A phenylalanine near the end of a helix sat at the centre of the site on the target, a bacterial DNA-binding protein. The binder was an antibody Fv, numbered here sequentially along each chain. All structures were computer models, and binding effects were predicted from them rather than measured.

Target sequence: METLALTPKDVIERYPALTRSEGTLANWRNRKIGPRYFRIGRRVVYRPSDIENFLFHAPVMTSDSLED

Starting design: VH: EVQLVQSGAEVKKPGSSVKVSCKASGGTFSNHHYNWVRQAPGQGLEWMGGILRLFGIINYAQKFQGRVTITADESTSTAYMELSSLRSEDTAVYFCARSYGFSFTISDIWGQGTMVTVSS VL: QSVLTQPPSASGTPGLRVTISCSGSSSNIGRTPVNWYQHLPGTAPKLLIHSNSKRASGVPDRFSGSKSGTSASLAISGLQSEDEADYYCAALELRSLANVFGGGTKLTVL

Computed backbone of the complex, before any changes:
């Protein structure tokens, strides 16, 4: 079963050609651009499907869809 | 309407470099991937690399890593591809293409192509 | 060798249907959408199909695309003489984010 949630570290390990830096992912989140992400408690997570949708299609909305 | 206008044909000697420009008009420049694809005589299309300026992303095909440099100038809405250490095998038509949105894959607007001939 | 495999040529009869295959792997076609380009010699390539099966703007509905597993297919029904061109499949190699093209198929309309 494929993992449904990726930490920023998981993202840079799984998609190194996208970015090799967690700081870059954080910069995109602060600017409200890039792959859709969620917060679960204090953690930031990405779904593989949302990363891939960013890669393959027109821009997706960046949001904090899962609130505390 | 968005158009991509490329620089003119070039004749180069082996060992030199060529820099091809691709000027975007009628659109938002930094929000799209600008990809470079070439076609040598009698060969298929070959992706060389691309740039997505908004995100600071530059990717190169492994075959060209070390010889190709792709840049973009937002102030002039122009993407550039420079290929160094030219060989006769680099004789080709070089195309730039703009992505649909941020897409890494969907190239929906193409430049007219730039013929680069490498001969001694 | 091209990462994606296409037959180097295909032929079809006006008014009939032709298909062009494209074979890849689990790391490209198996996980990423397939796009198709038409390339007429002396012109720029033209996007025909994106996202496996969606026609680009202005593309007639006689062009269709499909994907199964690690293979994709472009079909052209009601074949016309102006469909004589080179056709390329393309996908993303996911780990490298490299765009990969098939070797191209030269379609002849007889």
């Amino acid at each position: 079963m494929e993992t449904l949630a990726l930490t920023p570290k998981d993202v840079i390990e799984r998609y190194p050609a996208l970015t090799r830096s967690e700081g870059t992912l954080a910069n995109w989140r602060n600017r409200k651009i890039g792959p859709r992400y969620f917060r679960i408690g204090r953690r930031v997570v990405y779904r593989p499907s949302d990363i891939e949708n960013f890669l393959f299609h027109a821009p997706v909305m960046t949001s904090d869809s899962l609130e505390d | 309407e968005v158009q991509l206008v490329q620089s003119g044909a070039e004749v180069k000697k082996p060992g030199s470099s060529v820099k091809v420009s691709c000027k975007a008009s009628g659109g938002t420049f930094s929000n799209h991937h600008y990809n470079w694809v070439r076609q040598a005589p009698g060969q298929g299309l070959e992706w060389m690399g691309g740039i997505l300026r908004l995100f600071g992303i530059i990717n190169y095909a492994q075959k060209f890593q070390g010889r190709v440099t792709i840049t973009a100038d937002e102030s002039t809405s122009t993407a550039y591809m420079e290929l160094s250490s030219l060989r006769s095998e680099d004789t080709a038509v070089y195309f730039c293409a703009r992505s649909y949105g941020f897409s890494f894959t969907i190239s929906d607007i193409w430049g007219q192509g730039t013929m680069v001939t490498v001969s001694s | 060798q091209s990462v994606l495999t296409q037959p180097p040529s295909a032929s079809g009869t006006p008014g009939l249907r032709v298909t062009i295959s494209c074979s890849g792997s689990s790391s490209n076609i198996g996980r990423t959408p397939v796009n198709w380009y038409q390339h007429l010699p002396g012109t720029a390539p033209k996007l025909l199909i994106h996202s496996n099966s969606k026609r680009a703007s202005g593309v007639p509905d006689r062009f269709s695309g499909s994907k199964s597993g690690t293979s994709a297919s472009l079909a052209i029904s009601g074949l016309q003489s102006e469909d004589e061109a080179d056709y390329y499949c393309a996908a993303l190699e996911l780990r490298s984010l490299a765009n990969v093209f098939g070797g191209g198929t030269k379609l002849t309309v007889l």

Binder residues are labelled VH or VL; unlabelled residues belong to the target. Initially, VL T32, P33, L92 and L94 surrounded that phenylalanine, F56. VH L54, F55 and I57 covered the patch around W28 and I33, while VH CDR3 hydrogen-bonded to the backbone of L55 and F56.

With F to L at VH position 102 and S to D at VH 103, the complex was predicted to be far more loosely bound. VH F102 had rested against F54, and VH S103 had hydrogen-bonded to the F56 backbone. The variant could not be placed reliably, but burying a carboxylate beside this hydrophobic stretch may have been costly.

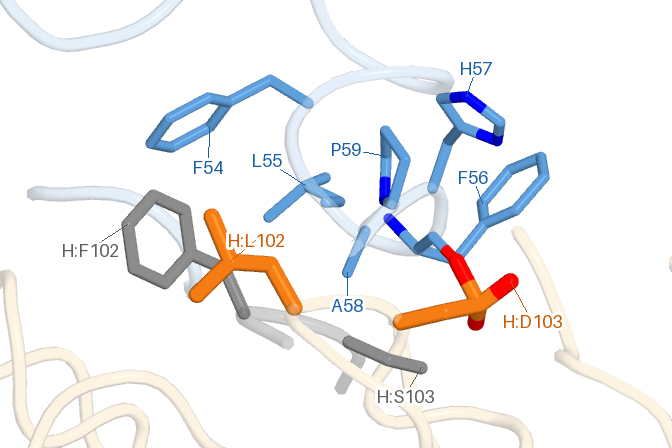
VH F to L at 102 and S to D at 103 near F54 and F56, with old side chains gray, new ones orange and target residues blue. Each close-up shows one of several predicted models, with close polar atoms joined by dashes; the discussion ignores those that don't recur across predictions.

The next step combined S to R at VH position 103 with R to Y at VL 95, S to G at VL 96 and L to I at VL 97: a predicted setback. No dependable pose emerged. Arginine may have been too large for the serine's place against the F56 backbone, though the contacts of VL L97 with A17, L18 and L55 were also at stake.

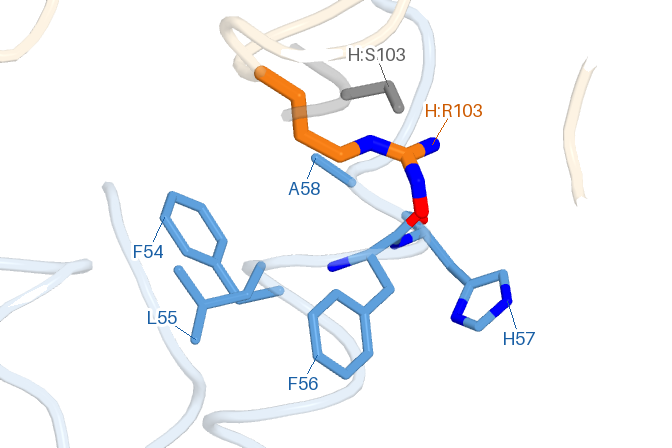
VH S to R at 103, beside F56 and H57.

Grafting H to R at VH position 33, F to L at VH 55, F to G at VH 102 and R to Y at VL 95 onto the starting design improved its predicted grip, making this the current lead. VH L55 still packed against W28, I33 and F54 and added a backbone hydrogen bond to W28. VL Y95 lay against Y15, where arginine had only grazed A17. VH G102 gave up its F54 packing, and VH 33 had no persistent contact either way. As the pose shifted, VH N59 bonded to the A17 backbone, VH T105 met F56 and VL L94 met E52. No single mutation could be credited.

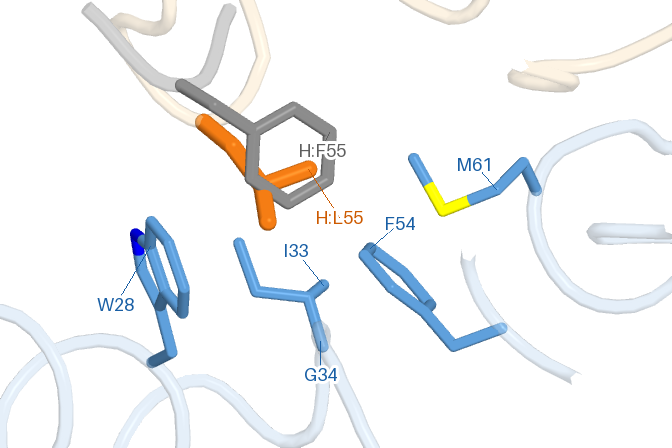
VH F to L at 55, among W28, I33 and F54.

The variant with Y to E at VH position 100 and A to P at VL 56 was expected to bind less avidly than the current lead. The tyrosine had brushed H57; the glutamate reached P59, and the proline newly skimmed S63 and D64. The binder moved, however, and VH S103 and T105 lost their hold on F56, probably a poor exchange.

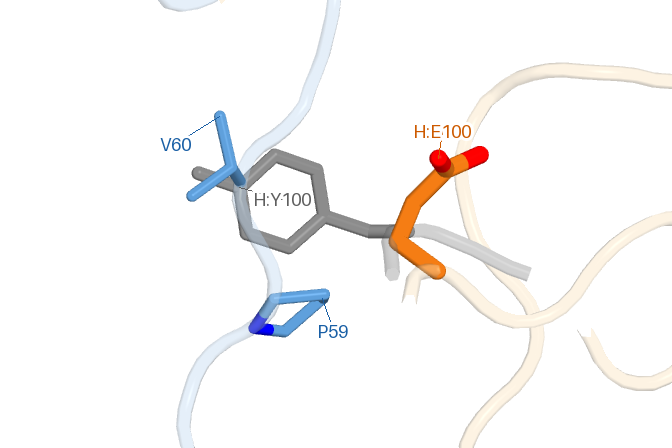
VH Y to E at 100 near P59 and V60, with the old binder superposed on the new pose.

With I to R at VH position 57, T to I at VL 32, L to I at VL 92 and Y to M at VL 95, the modelled complex seemed much looser. The arginine kept W28 and bonded to the L18 backbone, and both new isoleucines still met F56. Yet the methionine left Y15, and a shifted pose separated F56 from VH S103, VH T105 and VL P33. New contacts, including those with P59 and V60, apparently did not compensate.

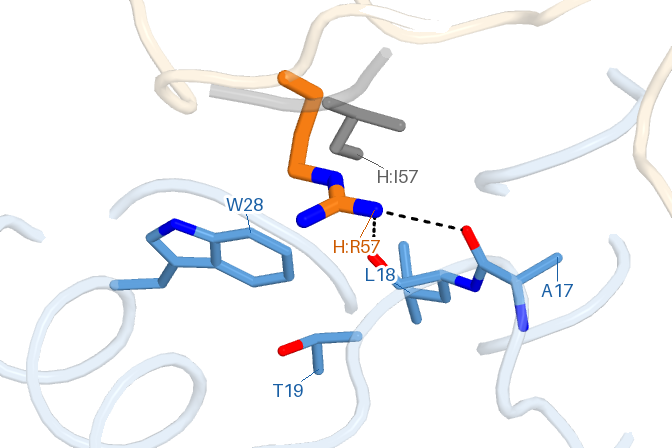
VH I to R at 57, near L18 and W28.

For L to K at VH position 55, F to I at VH 104, R to S at VL 31 and Y to V at VL 95, the prediction was a large setback. The pose was uncertain. The mutations put charge at the hydrophobic W28 patch, removed the salt-bridge partner of E52 and replaced the rings lying on L55 and Y15; any of these could have hurt.

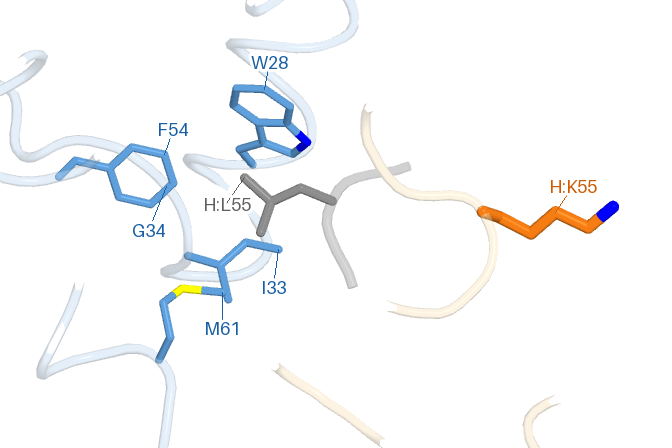
VH L to K at 55 near W28, I33 and F54, with the variant superposed on the earlier pose.

Introducing Y to E at VH position 100 alone loosened the current lead's predicted grip. The light touch on H57 vanished, nothing replaced it, and the pose moved again. Glutamate was thus unfavorable by itself, although so small a contact hardly explained why.

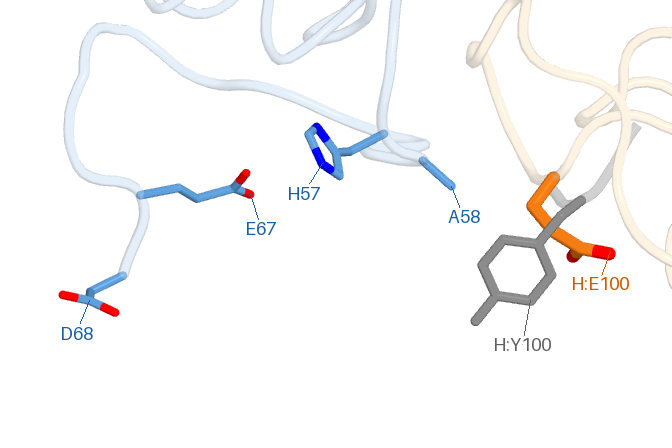
VH Y to E at 100, with H57, A58, E67 and D68.

The variant carrying Y to T at VL position 95 and L to I at VL 97 was predicted to bind far less avidly. Isoleucine retained A17, L18 and L55, but threonine did not reach Y15, and VH T105 came away from F56. Those losses plausibly explained the decline.

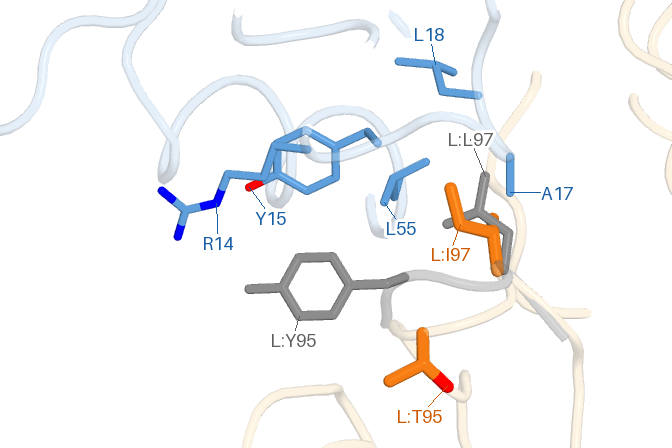
VL Y to T at 95 and L to I at 97, near Y15, A17, L18 and L55.

With I to V at VH position 57 and G to K at VH 101, the modelled complex seemed more tightly bound, and both mutations joined the current lead. The smaller valine preserved the W28 packing, while lysine made no lasting contact where glycine had grazed A58. The contacts did not account for the gain.

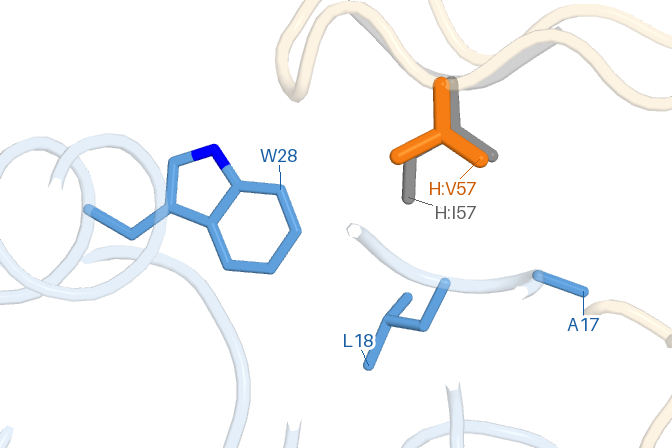
VH I to V at 57, beside A17, L18 and W28.

Together, V to T at VH position 57, Y to P at VH 100, T to S at VL 32 and Y to R at VL 95 amounted to a computed setback. Threonine left W28 for L18, proline met P59, and serine stayed on F56. Arginine traded packing on R14 and Y15 for P16 and hydrogen bonds to the E13 and R14 backbone. In the shifted pose, VH S103 switched its bond from F56 to H57. The new polar contacts may not have repaid the lost packing on aromatic rings.

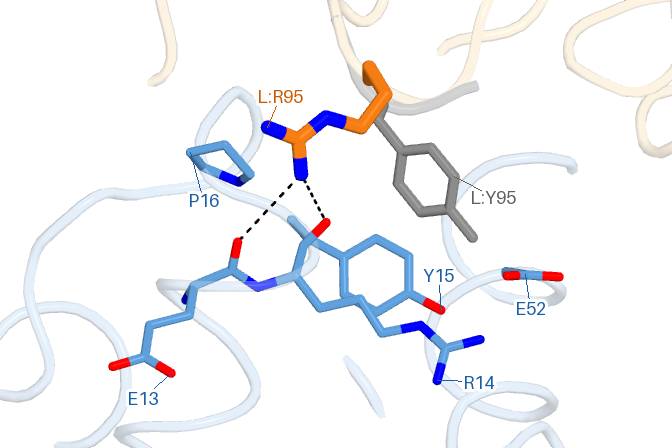
VL Y to R at 95, near E13, R14, Y15 and P16.

Adding L to W at VH position 55, K to Y at VH 101, F to L at VH 104 and L to V at VL 97 greatly weakened the predicted grip, leaving no trustworthy pose. Tryptophan may have crowded W28 and I33, while both side chains that had covered target L55 became smaller. VH K101 had no regular contact to lose.

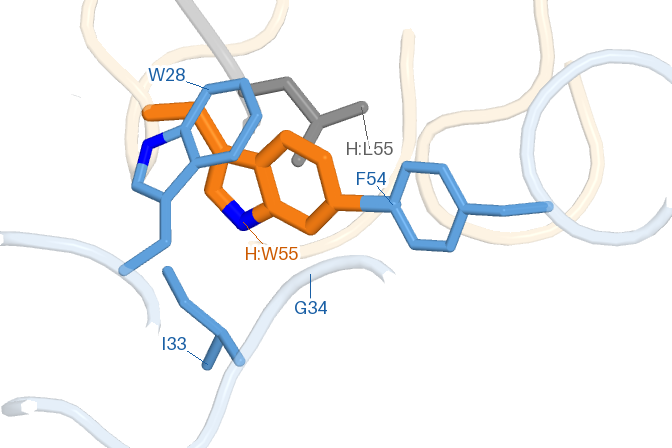
VH L to W at 55, among W28, I33 and F54.

The variant with L to I at VH position 54 and Y to R at VL 95 was expected to bind about as well as the current lead, which was retained. Isoleucine kept the I33 packing and the backbone hydrogen bond to target R31. Arginine exchanged R14 and Y15 for P16 and a bond to the E13 backbone, suggesting that tyrosine was not indispensable.

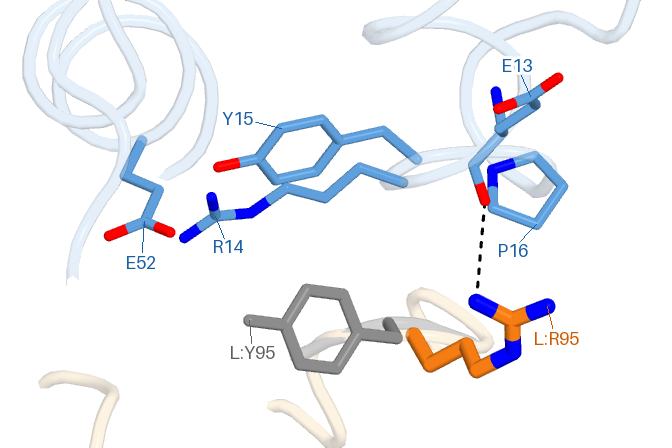
VL Y to R at 95, with E13, Y15 and P16.

With L to F at VL position 92, the complex was computed to be far more loosely bound. Leucine had packed against F56, whereas phenylalanine found no stable contact; the pose shifted and VL Y95 lost R14. The larger ring probably did not fit the pocket around F56.

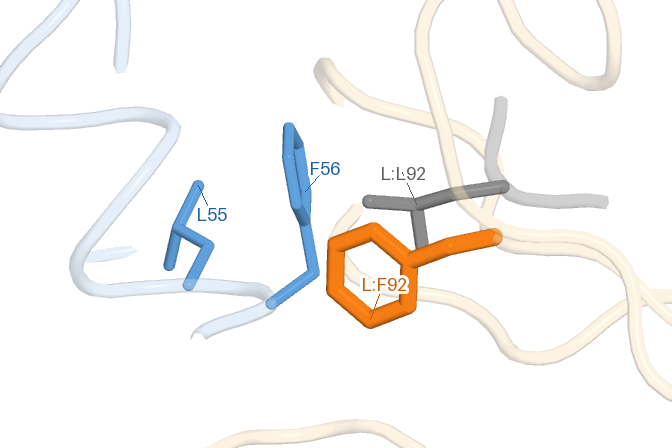
VL L to F at 92, beside L55 and F56.

The predicted result of L to E at VH position 54 and V to D at VH 57 was a severe setback. Although the variant had no reliable pose, both carboxylates replaced side chains that had covered I33 or W28, where shedding water would likely be expensive.

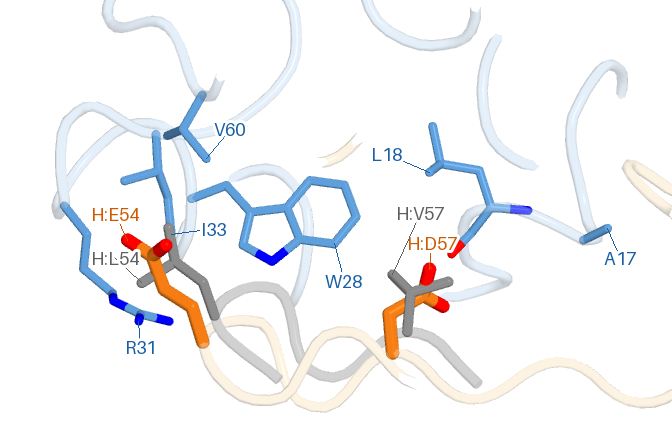
VH L to E at 54 and V to D at 57 near W28, R31 and I33, with the variant superposed on the earlier pose.

Grafting L to F at VL position 94 and L to I at VL 97 onto the current lead sharply loosened its predicted grip. Phenylalanine kept E52 and F56 and added Y15, and isoleucine kept leucine's partners. However, the pose shifted and VL Y95 lost R14 and Y15, perhaps displaced by the new ring.

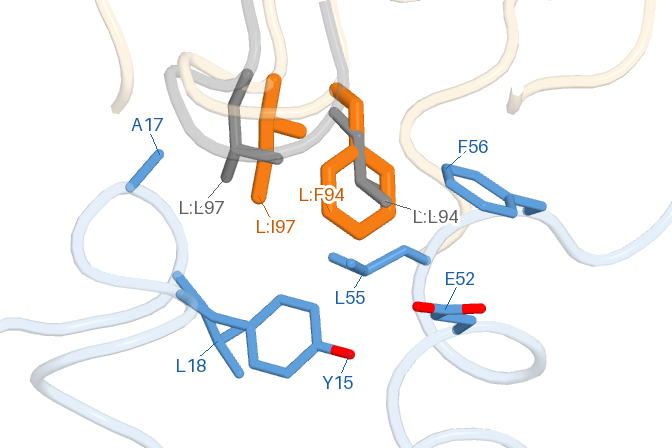
VL L to F at 94 and L to I at 97, near Y15, E52, L55 and F56.

The variant with G to M at VH position 102 was predicted to bind more avidly and became the current lead. Glycine had only grazed A58; methionine lightly touched F54, A58 and V60. A flexible nonpolar chain may have filled spare room there, though such faint contacts left the reason uncertain.

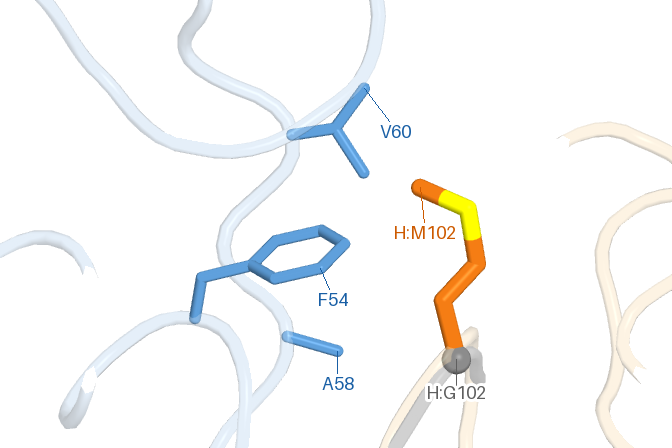
VH G to M at 102, near F54, A58 and V60.

This design was the best overall, carrying VH R33, L55, V57, K101 and M102 and VL Y95. It was predicted to bind far better than the starting design, with moderate confidence in the modelled interface.

Final design: VH: EVQLVQSGAEVKKPGSSVKVSCKASGGTFSNHRYNWVRQAPGQGLEWMGGILRLLGVINYAQKFQGRVTITADESTSTAYMELSSLRSEDTAVYFCARSYKMSFTISDIWGQGTMVTVSS VL: QSVLTQPPSASGTPGLRVTISCSGSSSNIGRTPVNWYQHLPGTAPKLLIHSNSKRASGVPDRFSGSKSGTSASLAISGLQSEDEADYYCAALELYSLANVFGGGTKLTVL

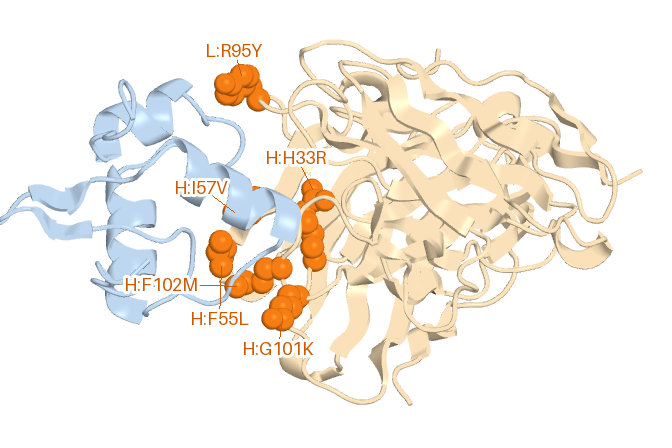
The final complex, with the target pale blue, the binder pale orange and side chains that differ from the start as orange spheres.

The predictions favored enclosing F56 with compact side chains at VL T32, P33, L92 and L94, while VH S103, F104 and T105 hydrogen-bonded to the backbone of L55 and F56. They favored aliphatic residues at VH 54, 55 and 57 over W28 and I33, and methionine over glycine at VH 102. At the rim, the best design kept VL L97 on A17, L18 and L55, VH N59 bonded to A17 and VL R31 paired with E52, while VL 95 appeared to accept tyrosine or arginine. Single mutations argued against phenylalanine at VL 92 and glutamate at VH 100. Combined mutations argued, less directly, against charge at VH 54, 55, 57 or 103, added bulk at VH 55 or VL 94, and beta-branching at VL 97.